The target is a DUF4369 domain-containing protein from Odoribacter, possibly a single domain of it.

Target sequence: MKSFGLRIGLFIFFLNACSPNEIRIGGECRGLVGDTVVLYGLSAENGDTLLLAVQRVEKGIIDLRTDELQLPAKVGLGIGGKKIFFIVDSKEIVCLGKEEQDSSKIRIESGELEREYQVVYRILNQKYEMPAQKLQEKIQVLEGRQEKTESERKALEELYRNLDRCKRYKKEYIKKTIQANPTHELSLFLLWDELGDEVECQDSLFREMKIMNKKSNIYRLLAQKLL

Starting minibinder: MDIDEMDIAEVAAMIEEFFEEMLNRVNDEEDKELVREVKEDYKKYAKFKEGGGGKPISELRFLLRNLIILFEEFIEEERE

Co-folded model of the target and the binder:
Amino acid sequence: MKSFGLRIGLFIFFLNACSPNEIRIGGECRGLVGDTVVLYGLSAENGDTLLLAVQRVEKGIIDLRTDELQLPAKVGLGIGGKKIFFIVDSKEIVCLGKEEQDSSKIRIESGELEREYQVVYRILNQKYEMPAQKLQEKIQVLEGRQEKTESERKALEELYRNLDRCKRYKKEYIKKTIQANPTHELSLFLLWDELGDEVECQDSLFREMKIMNKKSNIYRLLAQKLL
Amino acid sequence: MDIDEMDIAEVAAMIEEFFEEMLNRVNDEEDKELVREVKEDYKKYAKFKEGGGGKPISELRFLLRNLIILFEEFIEEERE
């Protein structure tokens, strides 16, 4: 009888290891009735997009589930040809259609990492991305002219310098944020999303991090690329 | 003071002080609006958690570090 209880416990342990990380994205979204919603993820092996779940919304209720991710991970919710990307760090994520008639107003209430990420990107967008977009628009106009005055050529050079400055300052802000948070898993997402084109810097910063959870999708994705 | 050694009350008080100082010091209206939007993000998360428990101190420490970095960027811009 003693060995019977031990064998049952061992058998249950093997079965439960098959899906320990099920996450659910659920909520009331009446603006999506009749739409198909798709949950995407990133492969920890190579960064390829994975299709994790699909649902046709029939009663204004979203209930998407997957057990293919080790949290924290980045996911995308595909709605009407658009994708909403966000970080998942808990097993329950709420999706709400705040205005029932307008599917563009879908709100994702994820966890702490996503909230922190959104604060960083509000700052990056206002301080760097929006000004850079305005500069690019001015550059487009001036470069479209066939003959430029000396004043216009000088103005164009200044626009390129200002655009380069915006891009550098954005990168510096991101690097400062990562360096100030070497144990925080949000830094992994900033590394992946923003420093992928500066592989030497990305590698250096990753090696300086002291992340405890090395089994997460995001950690494994960076480790596969850099180590 | 090391932020990792601050308790939750000290972190929260410093966060409020940085919001106030940035709004008083920043002259550019778009930058003031950014500060107000970040403050609203903070308050929305506070309301979301009131029924279920307190905020994790890690989230508040991260916000404080972000505000310090943002404040330094505003100061750098004024000197240029």
């Amino acid at each position: 009888m003693k060995s019977f209880g031990l064998r049952i416990g061992l058998f249950i342990f093997f079965l439960n290891a098959c899906s320990p990380n099920e996450i659910r994205i659920g909520g009331e979204c009446r603006g999506l009735v009749g739409d198909t919603v798709v949950l995407y993820g990133l492969s920890a092996e190579n960064g390829d997009t994975l299709l994790l779940a699909v649902q046709r919304v029939e009663k204004g209720i979203i209930d998407l589930r997957t057990d293919e991710l080790q949290l924290p991970a980045k996911v995308g919710l595909g709605i009407g040809g658009k994708k909403i990307f966000f970080i998942v760090d808990s097993k329950e994520i709420v999706c709400l259609g705040k205005e029932e008639q307008d599917s563009s107003k879908i709100r994702i209430e994820s966890g702490e990492l996503e909230r922190e990420y959104q604060v960083v990107y509000r700052i990056l967008n206002q301080k760097y991305e929006m000004p850079a977009q305005k500069l690019q628009e001015k550059i487009q106009v001036l470069e479209g002219r066939q003959e430029k005055t000396e004043s216009e050529r000088k103005a164009l050079e200044e626009l390129y310098r200002n655009l380069d400055r915006c891009k550098r300052y954005k990168k510096e802000y991101i690097k400062k944020t990562i360096q100030a948070n070497p144990t925080h898993e949000l830094s992994l997402f900033l590394l992946w999303d923003e420093l992928g084109d500066e592989v030497e810097c990305q590698d250096s910063l990753f090696r300086e991090m002291k992340i405890m959870n090395k089994k997460s999708n995001i950690y494994r994705l960076l480790a596969q690329k850099l180590l | 003071m090391d932020i990792d050694e601050m308790d939750i009350a000290e972190v929260a008080a410093m966060i409020e002080e940085f919001f106030e100082e940035m709004l008083n010091r920043v002259n550019d209206e778009e930058d003031k609006e950014l500060v107000r939007e970040v403050k609203e993000d903070y308050k929305k998360y506070a309301k979301f958690k009131e029924g279920g428990g307190g905020k994790p101190i890690s989230e508040l420490r991260f916000l404080l570090r972000n505000l310090i970095i943002l404040f330094e960027e505003f100061i750098e811009e004024e000197r240029e």

All structures and binding outcomes here are computed predictions, not experimental measurements.

The first step combines binder mutations K49F, S58D and N66L. K49 lies near the like-charged target R115, while S58 and N66 hydrogen-bond to target E112 and Y173. The change is predicted to hurt binding severely. No reliable complex emerges, so the cause is unresolved and the starting design remains the current lead.

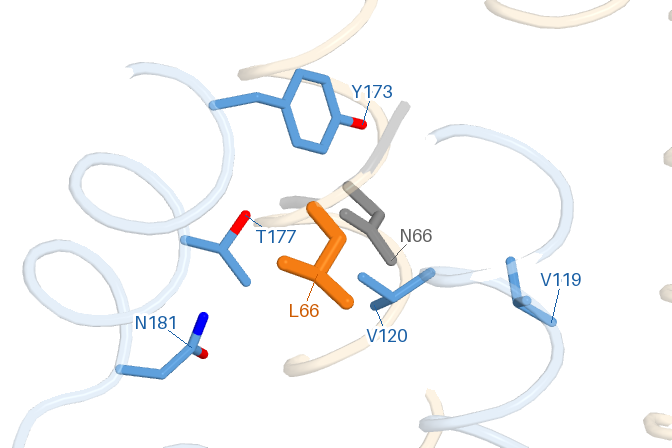
N66L, overlaid on the earlier pose near target V119, V120 and Y173, with the old side chain gray, the new one orange and target residues blue. The close-ups each come from a single predicted structure, whose polar contacts are dashed; a bond that most other predictions lack is treated as absent in the text.

Next come E5A, E37N and I69V. E5 has no stable contact, E37 forms a salt bridge with target R122, and I69 rests against target Y173, K176 and T177. With these swapped in, the binder is predicted to be stronger and becomes the current lead. N37 stays against R122 and hydrogen-bonds to target Q126, which may outweigh the lost bridge. V69 retains only Y173.

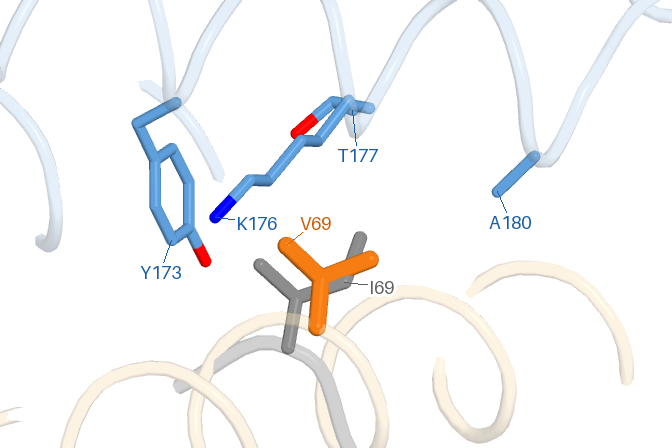
I69V beside target Y173, K176 and T177.

L34E, E59Q, L63S and E80S follow. L34 lies against target R122, I123, Q126 and K127, and E59 pairs with target R115. L63 and E80 only graze the target. The set likely makes the binder far looser than the current lead. No dependable pose is found, perhaps because polar groups replace two leucines.

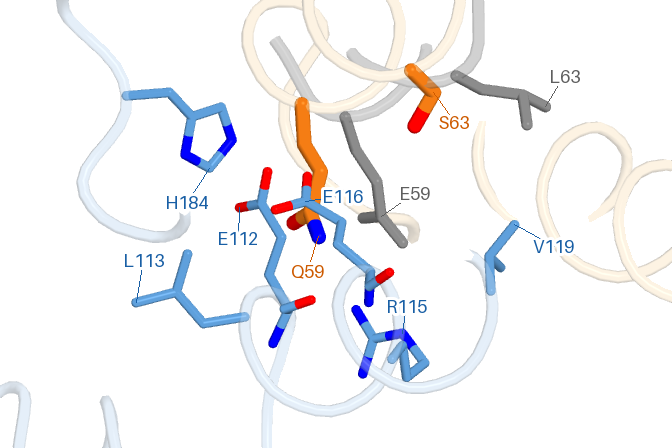
E59Q and L63S, overlaid on the earlier pose near target E112, R115, E116 and V119.

F62Q, L70Q and E73F alter helix 3. F62 sits among target E116, V120, N181, H184 and L186, L70 meets target I123, and E73 contacts target Y173 and pairs with K176. The predicted outcome is a large loss of affinity. The binder cannot be placed reliably, plausibly because glutamine covers nonpolar surface poorly.

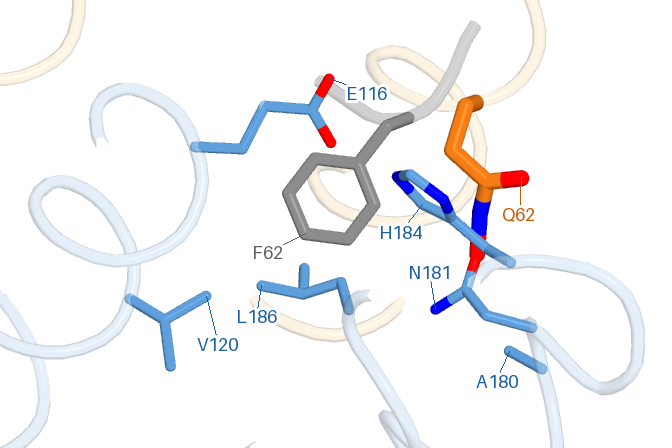
F62Q among target V120, N181, H184 and L186.

V38A and E73D shorten the side chains that reach target I123 and K176, respectively. The change is predicted to hurt binding badly. The model settles on no convincing complex. Lost packing at I123 or reduced reach toward K176 could be responsible.

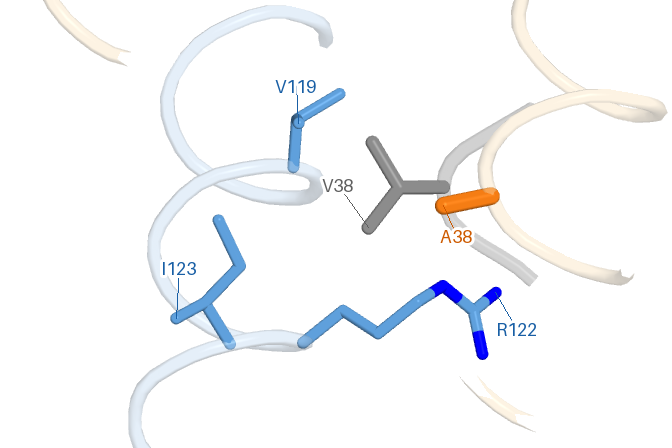
V38A, overlaid on the earlier pose near target V119, R122 and I123.

L34W, F62N and E73W revisit the leucine beside target Q126, the ring against target V120 and L186, and the partner of target K176. Swapping them in gives a much weaker predicted binder. Its placement is again uncertain. The tryptophans may crowd the interface, and asparagine cannot fill the space of a ring.

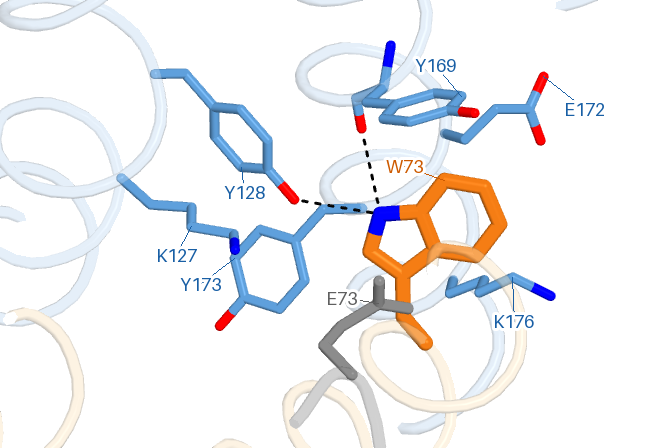
E73W near target Y128, Y169, Y173 and K176.

The next step makes Y45Q, K49F, E50D and N66L. Y45 contacts target R115 and V119 and hydrogen-bonds to the target backbone. K49 and E50 have no lasting contacts here, and N66 only skims the target. These mutations likely make the binder tighter, and they enter the current lead. Q45 keeps R115, F49 grazes it, and L66 packs against target V120, I123 and Y173 as well as V119. Covering that nonpolar patch is a plausible source of the gain. It also shows that K49F and N66L, both in the first step, can be accommodated.

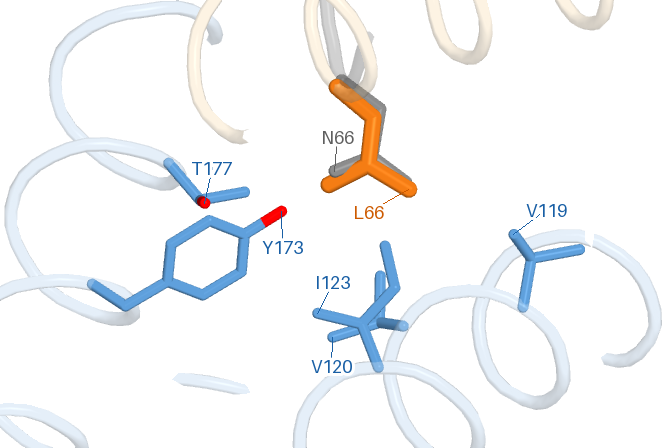
N66L against target V119, V120, I123 and Y173.

L34I, N37V and E77D are tested together. L34 touches target R122, I123 and Q126, N37 hydrogen-bonds to Q126, and E77 pairs with target K127. A loss of affinity is predicted. I34 shifts to Q126 and K127, and D77 keeps its salt bridge, although binder D31 loses its own to K127. Valine cannot make the hydrogen bond to Q126, which may explain the decline.

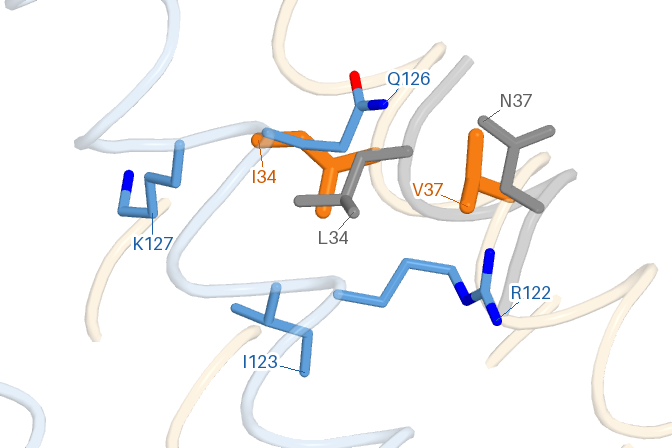
L34I and N37V beside target R122, I123, Q126 and K127.

S58D, E59A and E73T replace three polar contacts. S58 hydrogen-bonds to target E112, E59 pairs with target R115 but sits near the acidic E112, and E73 pairs with target K176. The change is roughly neutral for predicted binding and is not kept. D58 loses contact, A59 rests on E112, and T73 retains target Y173. Neither salt bridge appears essential, and reduced repulsion may offset their loss.

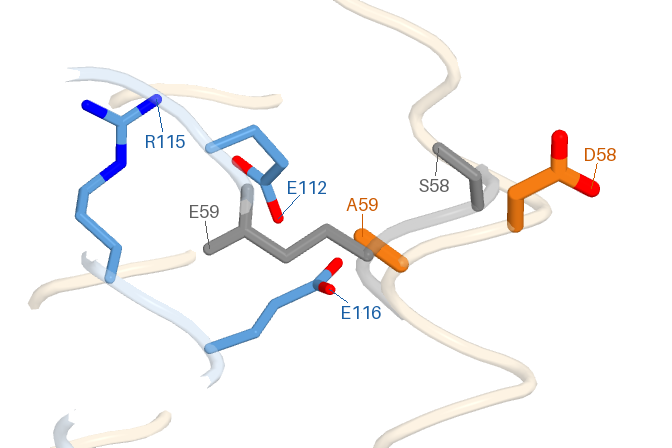
E59A and S58D near target E112, R115 and E116.

E40A changes a residue with no stable contact, and V69I enlarges one that touches target Y173. With both in place, the binder is predicted to be far weaker. The pose shifts, I69 has no steady contact, and binder E73 leaves Y173. The contacts do not explain the shift, since isoleucine fits here in the starting design.

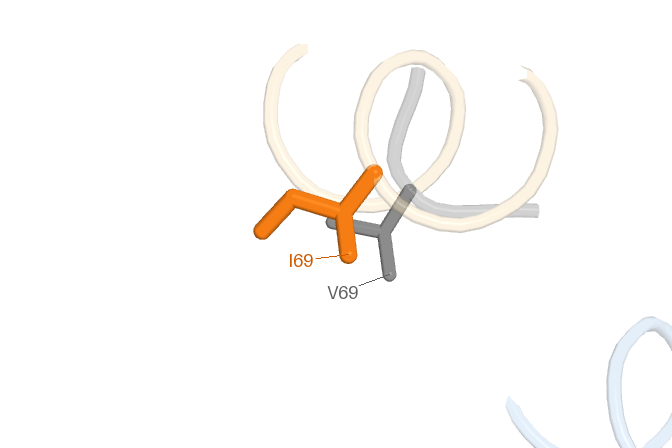
V69I, with the earlier binder overlaid on the new pose and no target residue close enough to draw.

D31G, F49Y and R65Q come next. D31 pairs with target K127, F49 brushes target R115, and R65 brushes target A180 and N181. The set likely makes the binder much looser. No trustworthy pose results. Glycine may destabilize helix 2 as well as remove a salt bridge.

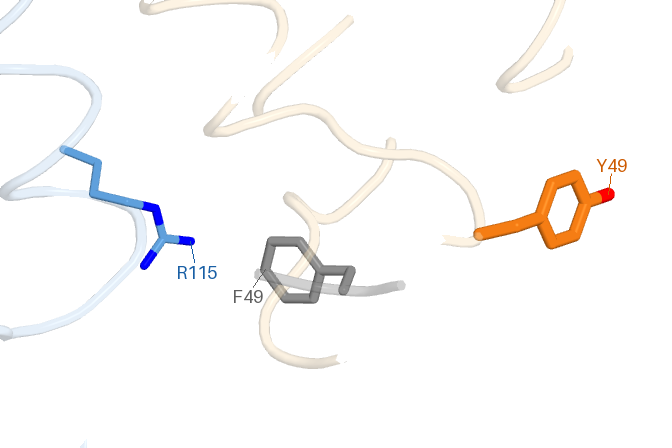
F49Y, overlaid on the earlier pose beside target R115.

F49W, P56W and S58L add bulk where F49 grazes target R115, P56 grazes target E112, and S58 hydrogen-bonds to E112. The prediction is a loss of affinity. W49 just reaches E112, W56 and L58 find no stable partner, and binder E59 loses its bonds to E112 and R115. The larger groups seem to disturb this end of the interface.

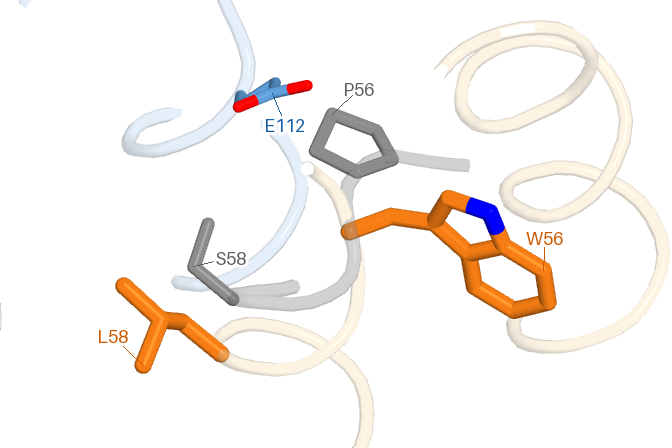
S58L and P56W near target E112.

D41E lengthens the partner of target R122, while E59A removes the charge that pairs with target R115 close to E112. The change is predicted to help binding and joins the current lead. E41 keeps its salt bridge and adds packing against target Q118, V119 and R122. A59 meets target E116, and binder Q45 now hydrogen-bonds to R115. Because E59A was part of a neutral step earlier, the longer reach of E41 is a plausible contributor.

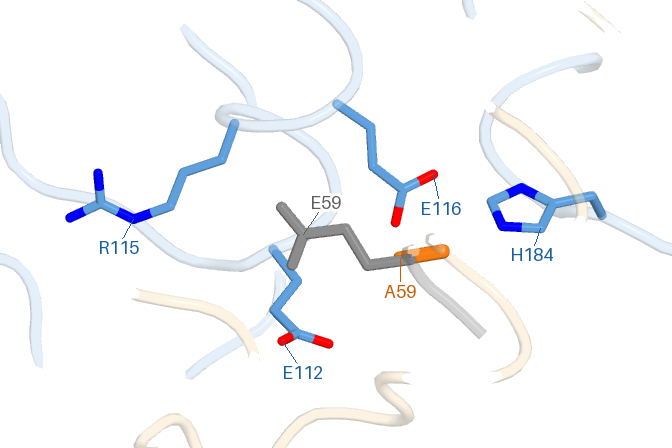
E59A near target E112, R115, E116 and H184.

F18V, F48G and S58D follow. F18, in helix 1, has no steady target contact, F48 lies against target R115, and S58 now hydrogen-bonds to target H184. Swapping them in yields a stronger predicted binder, which becomes the current lead. G48 and D58 only brush those partners, and V18 has none, so the contacts do not account for the gain.

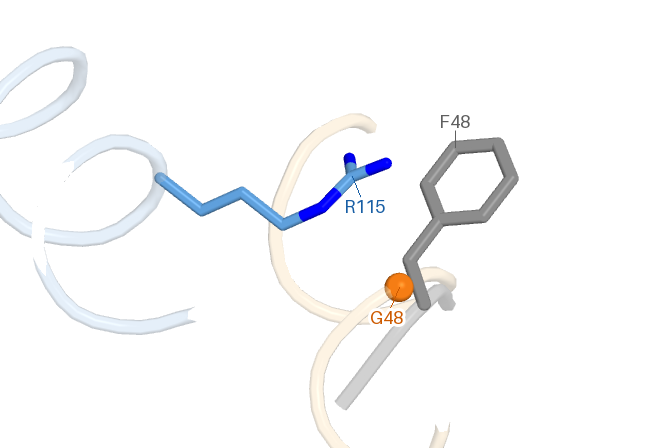
F48G beside target R115.

The next set is K39R, E41D, Q45R and A59N. K39 has no stable contact, E41 engages target V119 and R122, Q45 engages target R115, Q118 and V119, and A59 touches target E116. These likely make the binder looser. N59 adds a hydrogen bond to target H184, but D41 keeps only its salt bridge and R45 only packing against the like-charged R115. Reduced coverage of V119 may be the cost.

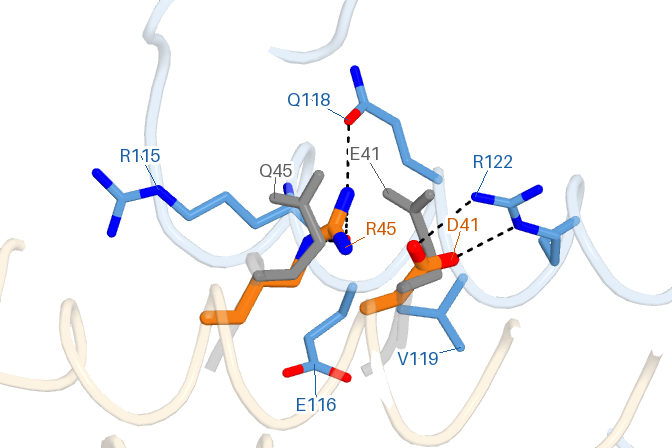
Q45R and E41D near target R115, Q118, V119 and R122.

E17Q, L63I and V69L are conservative substitutions. E17 has no steady contact, L63 meets target E116 and V119, and V69 meets target Y173 and K176. Predicted affinity is essentially unchanged, and the current lead stays. L69 adds target T177 while I63 draws back, so the effects may cancel.

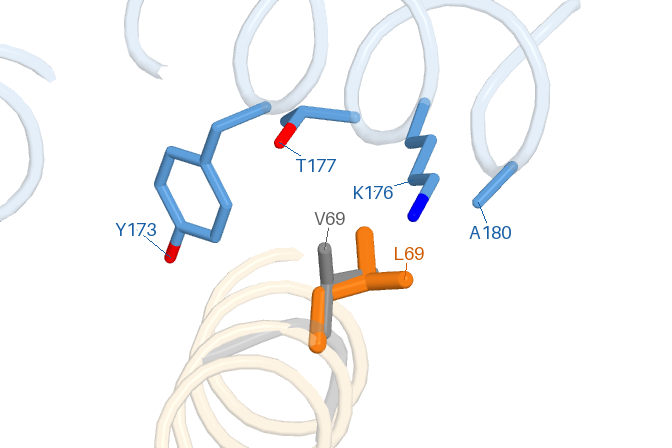
V69L beside target Y173, K176 and T177.

L34I and E76Y alter a residue against target Q126 and K127 and one that grazes target K176. The change is predicted to be about neutral for binding and is not kept. I34 holds both contacts, and Y76 only skims target Y169. This suggests that L34I was not the main liability when combined with N37V and E77D.

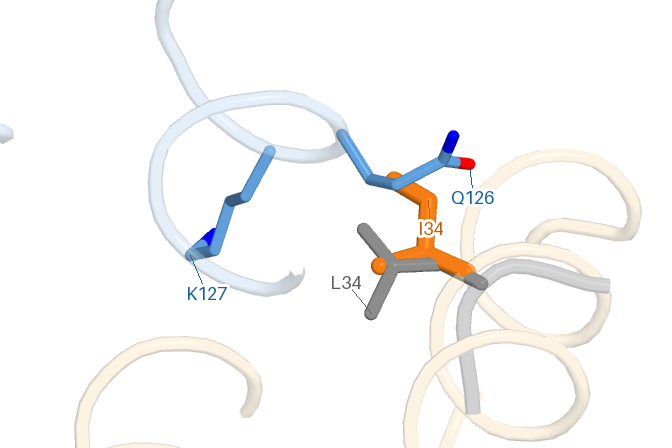
L34I beside target Q126 and K127.

The best design overall is the current lead, predicted to bind far better than the start, with a confidently modelled interface. It carries E5A, F18V, E37N, D41E, Y45Q, F48G, K49F, E50D, S58D, E59A, N66L and I69V.

Final sequence: MDIDAMDIAEVAAMIEEVFEEMLNRVNDEEDKELVRNVKEEYKKQAKGFDGGGGKPIDALRFLLRLLIVLFEEFIEEERE

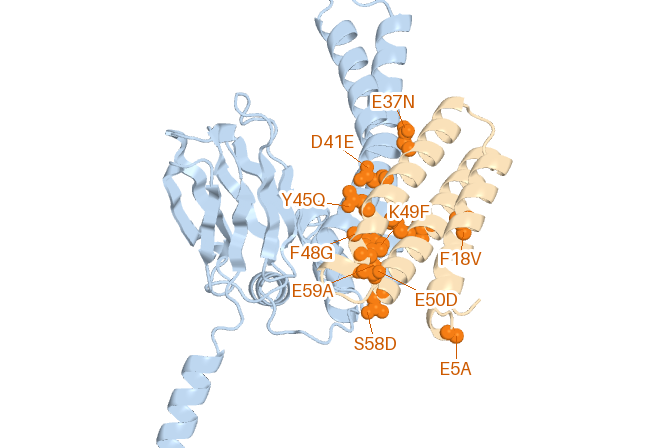
The final complex, with the target pale blue, the binder pale orange and side chains that differ from the start as orange spheres.

The predictions favor a nonpolar center on binder helices 2 and 3, although mutations were always combined and individual roles are inferred. Binder F62 and L66 cover the patch around target V120, Y173 and T177, while V38, L63 and L70 cover target V119 and I123. Valine suits binder position 69, leucine or isoleucine suits 34, and a small, uncharged residue suits 59.

Around this center, the models favor polar side chains with enough reach: binder E41 for target R122, Q45 for R115 and N37 for Q126. Binder E73 and E77 pair with target K176 and K127, though the first of these bridges appears dispensable. The predictions disfavor sets that put polar residues at binder positions 34, 62, 63 or 70, shorten 38 or 41, or add bulky groups at 56, 58 or 73.